Scientist: The target is a dATP/dGTP diphosphohydrolase MazZ domain-containing protein from Pseudoalteromonas.

Target sequence: MILDLLIEQRDFSLKAFGPHPRLKGVHDHLTKELQELKESPEDLSEWADCVLLSLDGAMRAGASPVELNQFLKLENIHKDKDHYRGQWHELRRDLGHLKTCNHLEIWKAWAMVFFKFLIAAIHRNFSIEQVIDAAKQKLQMNKQRDWPDWQTVPENQAIEHVK

Starting minibinder: LEFSEDMDDLDFIELFLDSTVEFSFEAIENMTPEEKKEFYKRQAKWWGEDPDEDWTDAEIEKWFRRFFQ

Colleague: The structures and binding effects, however believable, are all computed rather than measured.

Scientist: What happens with M31I and E35T in the binder?

Colleague: Predicted affinity decreases, so the starting design remains the baseline. Binder E35, in helix 2, hydrogen-bonds to target H103; the shorter threonine touches H103 and L104 but makes no such bond. In the preceding binder loop, I31 lies against H103, where methionine meets L104. The lost bond may explain the drop, though either replacement could contribute.

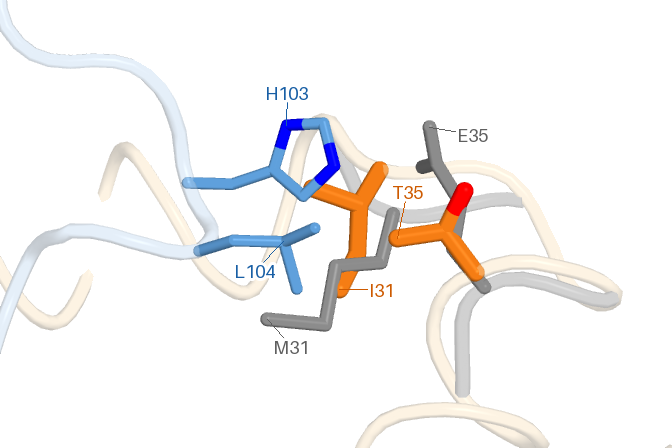
Binder E35T and M31I, with old side chains gray and new ones orange, beside target H103 and L104 in blue. Only one of the repeated predictions is pictured each time, with dashes for its possible hydrogen bonds; the text follows the consensus of the predictions, so the two can differ.

Scientist: How about L10A with F12Y, in helix 1?

Colleague: This mutant is predicted to be harmless, but without a gain it isn't kept. Binder L10 rests on target L34, L37, K38 and W47, while alanine reaches only K38. Binder Y12 shifts toward target W88 and L91 and hydrogen-bonds to D94, perhaps making up for the lost packing.

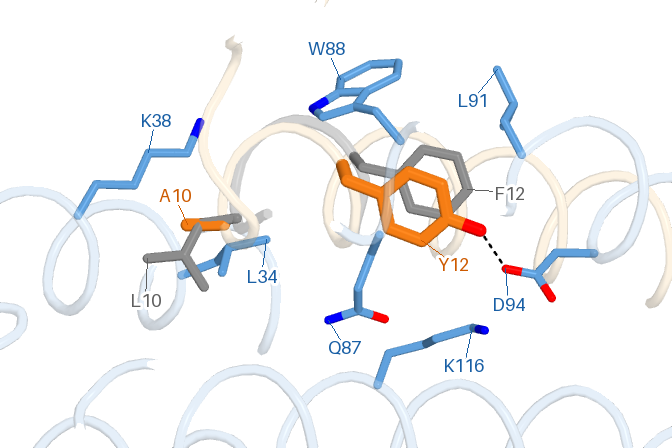
Binder F12Y and L10A near target L34, K38, W88, L91 and D94.

Scientist: And D11E with F23D?

Colleague: The calculation disfavors them, and both are dropped. Binder F23 covers a nonpolar patch formed by target C101, I106 and A109, which a short, charged aspartate largely leaves bare. Binder E11 keeps its negative charge yet loses the salt bridge to target K38, suggesting that reach matters as well as charge.

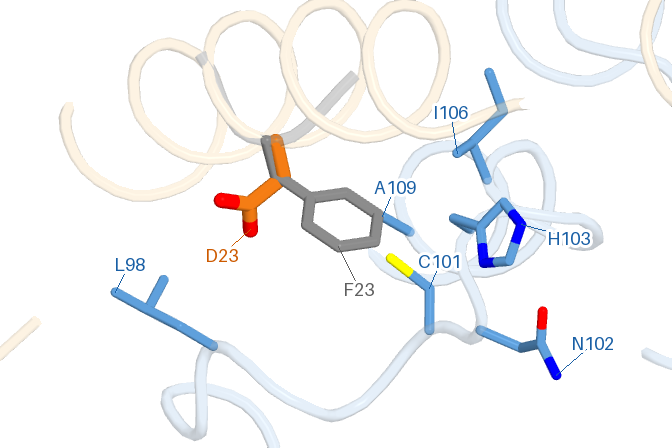
Binder F23D with target L98, C101, I106 and A109.

Scientist: What do F3S and F16L do?

Colleague: Predicted affinity holds about level, and the baseline stands. Serine at binder loop position 3 gives up the contact with target L95. Binder L16 retains target V113 and K116 but no longer reaches L95, L98 or M112. The broad footprint of F16 seems to matter less than its size suggests.

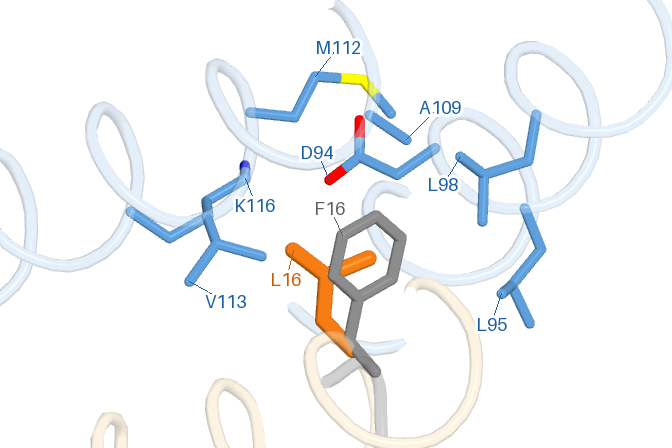
Binder F16L among target L95, L98, M112, V113 and K116.

Scientist: Suppose the replacements are I13V and T20A.

Colleague: They are predicted to be harmless, though neither is adopted. Binder V13 meets target K116 and F117 just as isoleucine does. Binder A20 keeps target A109 but lets go of W110 and V113. Nearby, binder L17 picks up V113, which may soften that loss.

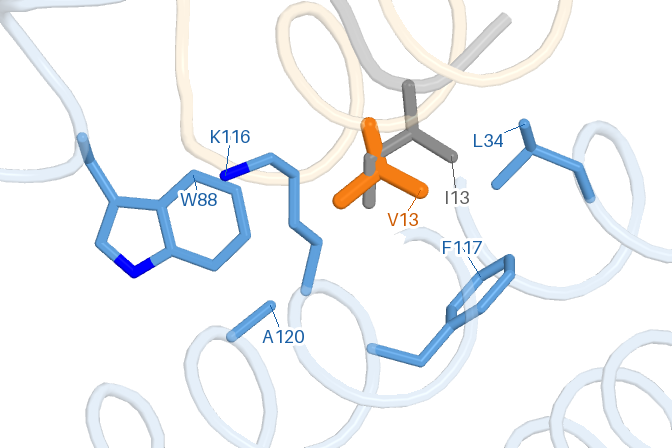
Binder I13V beside target K116, F117 and A120.

Scientist: What about Q43Y and W47Q, in the binder's helix 2?

Colleague: By the model, this mutant is about as likely to bind, so nothing carries forward. Binder Y43 trades glutamine's hydrogen bond to the target R60 backbone for packing against P21 and R60. Binder Q47 keeps target L14 but loses tryptophan's contacts with P19 and R60. A gain and a loss could be cancelling.

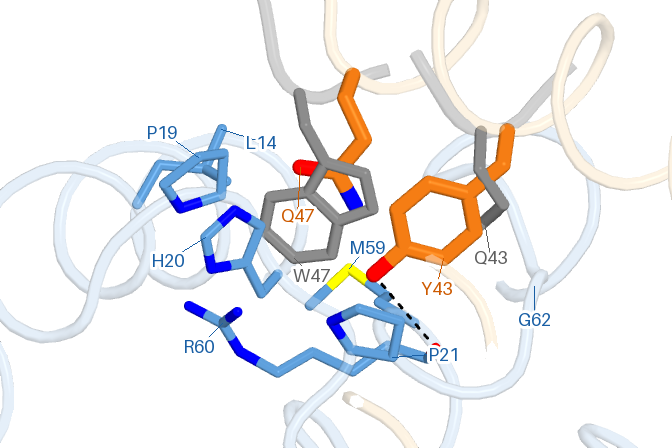
Binder Q43Y and W47Q with target L14, P19, P21 and R60.

Scientist: And Q43Y paired with E14Q?

Colleague: Predicted affinity increases, and both replacements enter the baseline. Binder Y43 lies against target P19, P21 and R60 and hydrogen-bonds to the backbone of P19 and H20. Tyrosine suits such a loop, offering a ring for the prolines and a hydroxyl for exposed backbone. In helix 1, binder Q14 exchanges a salt bridge to target K38 and a hydrogen bond to Q35 for a bond to T31. Binder W47 also spreads onto target S13 and M59. The credit can't be assigned to either replacement alone.

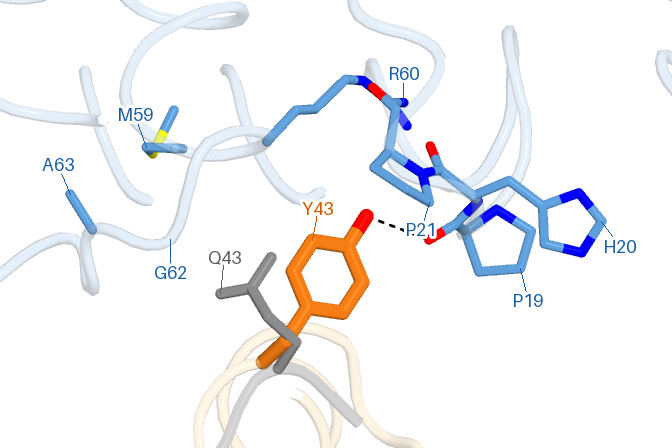
Binder Q43Y beside target P19, H20, P21 and R60.

Scientist: From that baseline, what comes of D6G and D9N?

Colleague: The calculation has no real preference, so they are left out. Binder loop position 6 has no lasting target contact either way. Binder N9 loses aspartate's salt bridge to target R124 and only grazes its surroundings. That bridge appears dispensable, possibly because binder D8 can also pair with R124.

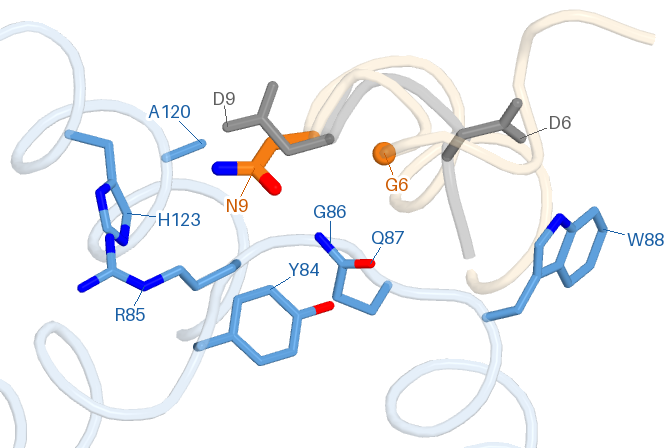
Binder D9N and D6G, with target Y84, R85, W88, A120 and H123.

Scientist: How do L17W and T20V fare?

Colleague: They are predicted to weaken binding and are discarded. Binder W17 keeps target H27, L30 and W110 and adds V113, while V20 adds target L98. However, binder Q14 loses its hold on target T31. The bulky indole may displace its neighbours, or threonine's hydroxyl may be missed; extra contacts don't guarantee a better fit.

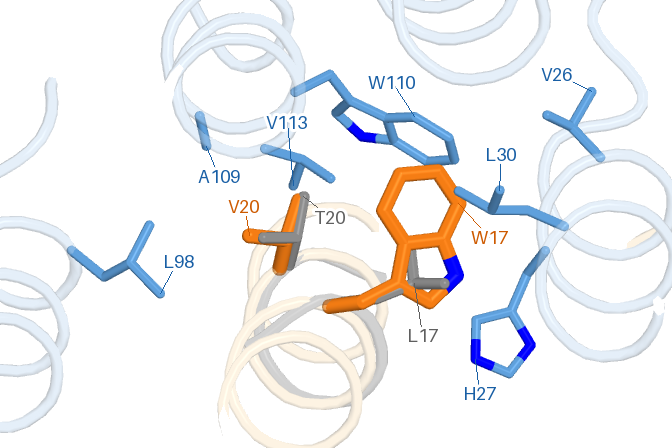
Binder L17W and T20V among target H27, L30, L98, W110 and V113.

Scientist: What about L17I with M31Q?

Colleague: This pair is predicted to be harmful, leaving the baseline unchanged. Binder I17 loses target W110 and meets V113 and F117 instead. Isoleucine branches closer to the backbone than leucine and may fit this helical site less well. Binder Q31 gains a hydrogen bond to the target H103 backbone, but a polar amide beside L104 could carry its own cost.

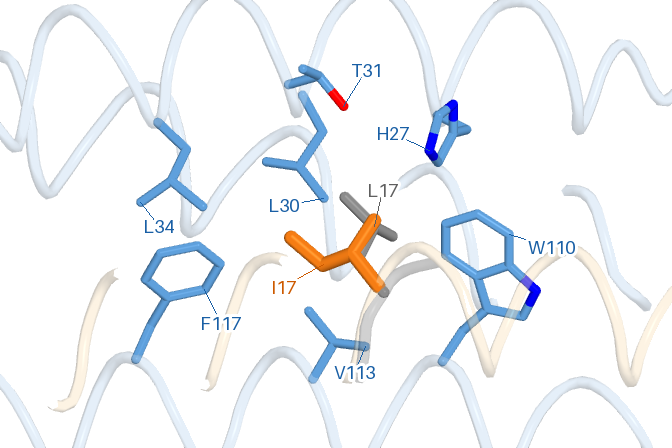
Binder L17I with target H27, L30, W110, V113 and F117.

Scientist: And S24R with F39L?

Colleague: By the model, this mutant is far less likely to bind, and it is rejected. In the baseline, binder S24 hydrogen-bonds to target W110, and binder F39 lies over target A61 and G62. The mutant can't be placed reliably, so its contacts are unknown. Arginine may be too large for serine's space, but losing the aromatic ring could matter too.

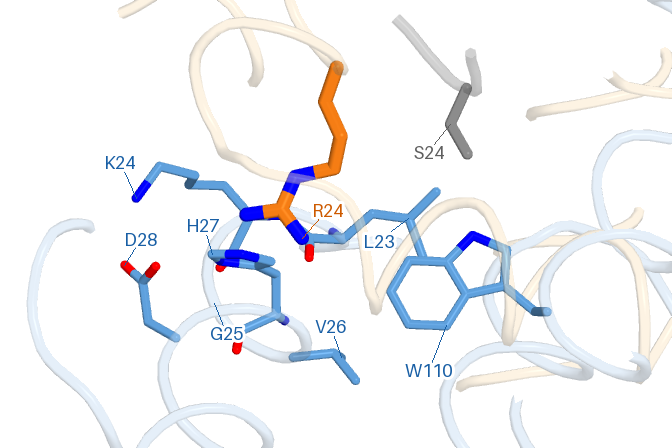
Binder S24R, laid onto the baseline's pose, near target K24, H27 and W110.

Scientist: What is the effect of F16Q and Y43S?

Colleague: Predicted affinity decreases, so neither stays. Binder Q16 retains only target L95 and K116 from a wide, mostly nonpolar patch. Binder S43 merely brushes target G62, losing tyrosine's packing and its bonds to P19 and H20. Serine has a hydroxyl too, but apparently lacks the reach to use it there.

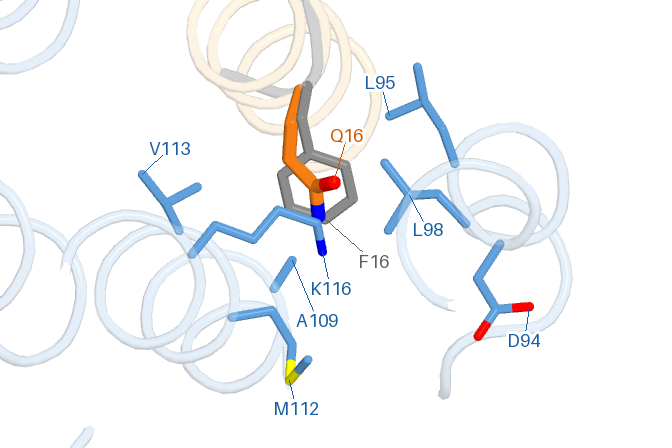
Binder F16Q among target L95, L98, M112, V113 and K116.

Scientist: Suppose the binder takes W46N and W47H.

Colleague: Together they are predicted to be harmless, and the baseline stays put. Binder N46 preserves the contacts with target R10 and S64 and adds a hydrogen bond to the G62 backbone. The smaller ring of binder H47 keeps target R10 and L14 but loses S13, M59 and R60, which may offset the new bond.

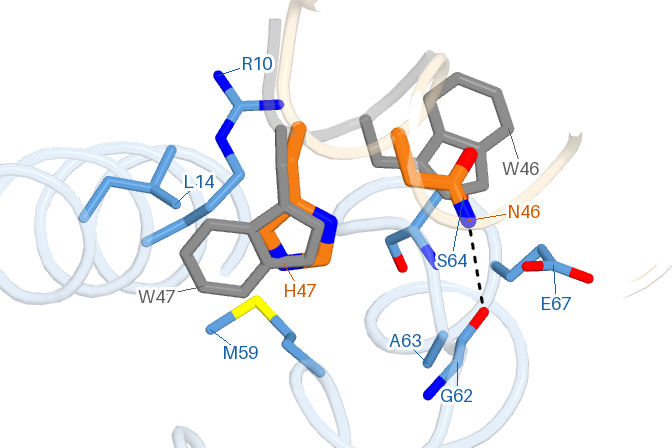
Binder W47H and W46N near target R10, L14, M59, G62 and S64.

Scientist: How about F16N with W47Q?

Colleague: Predicted binding is essentially unchanged, and the pair is set aside. Binder N16 touches only target K116, and binder Q47 only target L14. Binder W46 gains target G62 and E67, but the contacts don't really explain such tolerance. Since a polar residue is accepted at 16 here, Y43S looks the likelier cause of the drop with F16Q.

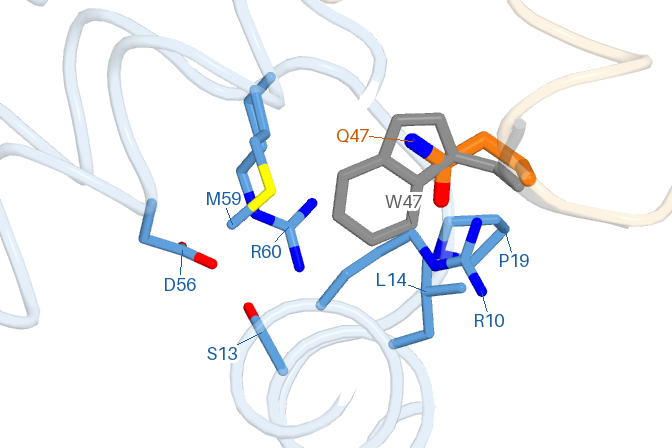
Binder W47Q with target R10, S13, L14, M59 and R60.

Scientist: What do E5D and V21L give?

Colleague: The calculation neither favors nor disfavors them, so they aren't retained. Binder loop position 5 makes no stable contact in either form. Binder L21 stays on target H27 and swaps W110 for L23 and K24, while binder F25 loses K24. Packing seems to be redistributed with little net benefit.

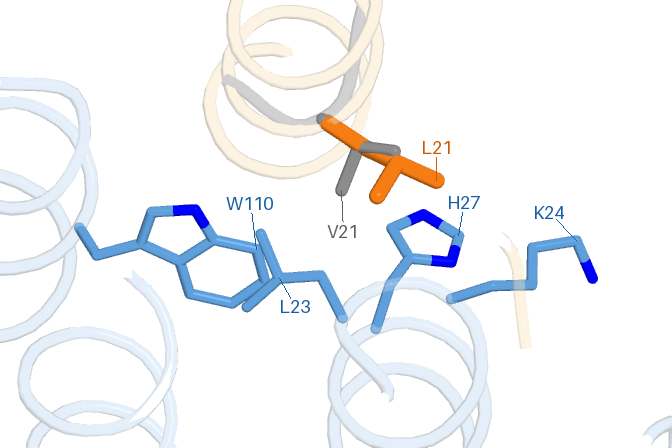
Binder V21L beside target L23, K24, H27 and W110.

Scientist: And F3Y with W46N?

Colleague: This mutant is predicted to strengthen binding and becomes the baseline. Binder N46 again bonds to the target G62 backbone while keeping R10 and S64, this time with binder W47 intact. A small amide is a natural partner for exposed loop backbone. Neither phenylalanine nor tyrosine at binder position 3 holds the target steadily here, so N46 is the more plausible contributor, though it isn't tested alone.

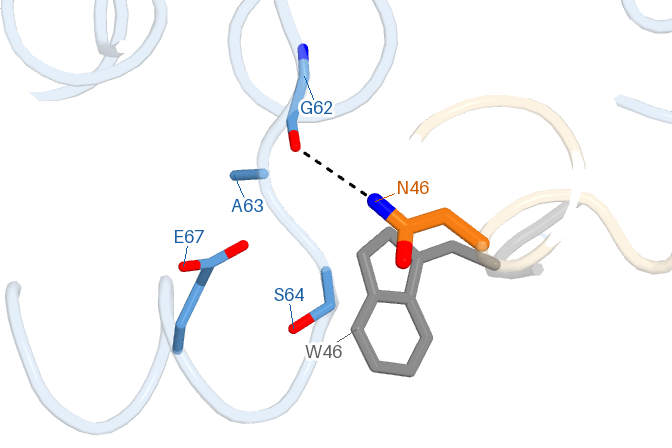
Binder W46N beside target G62, A63, S64 and E67.

Scientist: On that baseline, what about T20A and W47Q?

Colleague: They are predicted to be harmful and aren't taken up. Binder A20 loses target W110 and V113, binder Q47 keeps only target L14, and binder Y43 no longer packs against target P19. Each replacement is tolerated in other pairings, so the losses may add up, or the binder's W47 may matter more once its neighbour is asparagine.

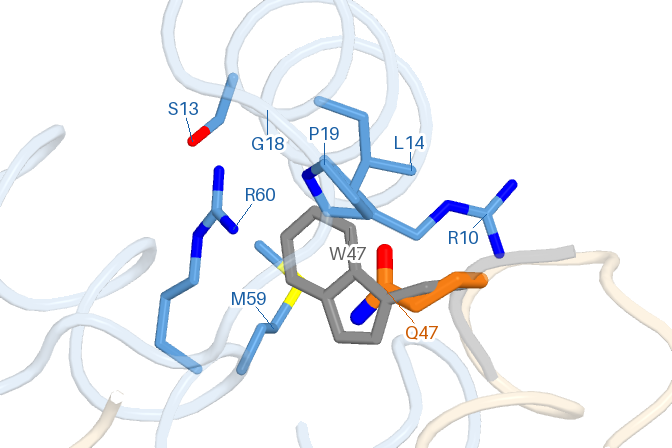
Binder W47Q among target R10, L14, P19, M59 and R60.

Scientist: Which design comes out best overall?

Colleague: The one carrying F3Y, E14Q, Q43Y and W46N. The calculation favors it over the start by a large margin, and its interface is predicted with confidence.

Final sequence: LEYSEDMDDLDFIQLFLDSTVEFSFEAIENMTPEEKKEFYKRYAKNWGEDPDEDWTDAEIEKWFRRFFQ

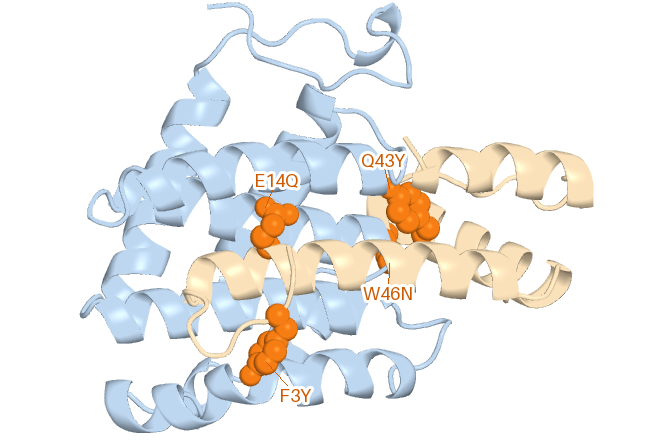
The final complex, with the target pale blue, the binder pale orange and side chains that differ from the start as orange spheres.

Scientist: So what does this target want from a binder?

Colleague: The predictions favor a mostly nonpolar face on helix 1, with leucine at 17 against target H27, L30 and W110, and phenylalanine at 23 against C101, I106 and A109. Polar links accompany it: binder D11 to target K38, Q14 to target T31, a small S24 to target W110 and, from helix 2, E35 to target H103.

At the target's loops, they favor side chains that bond to backbone: tyrosine at binder 43 for target P19 and H20, and asparagine at 46 for target G62. Tryptophan at binder 47 is present in both improvements and seems worth keeping. Binder positions 3, 5, 6 and 9 look permissive, and even the well-packed 10 and 16 can accept smaller residues.

The calculations argue against bulky or beta-branched residues at 17, aspartate at 23, shortening 35 or 43, replacing M31, trimming 20 and 47 together and, most strongly, combining arginine at 24 with leucine at 39. Because the replacements all come in pairs, each preference at a single position remains an inference.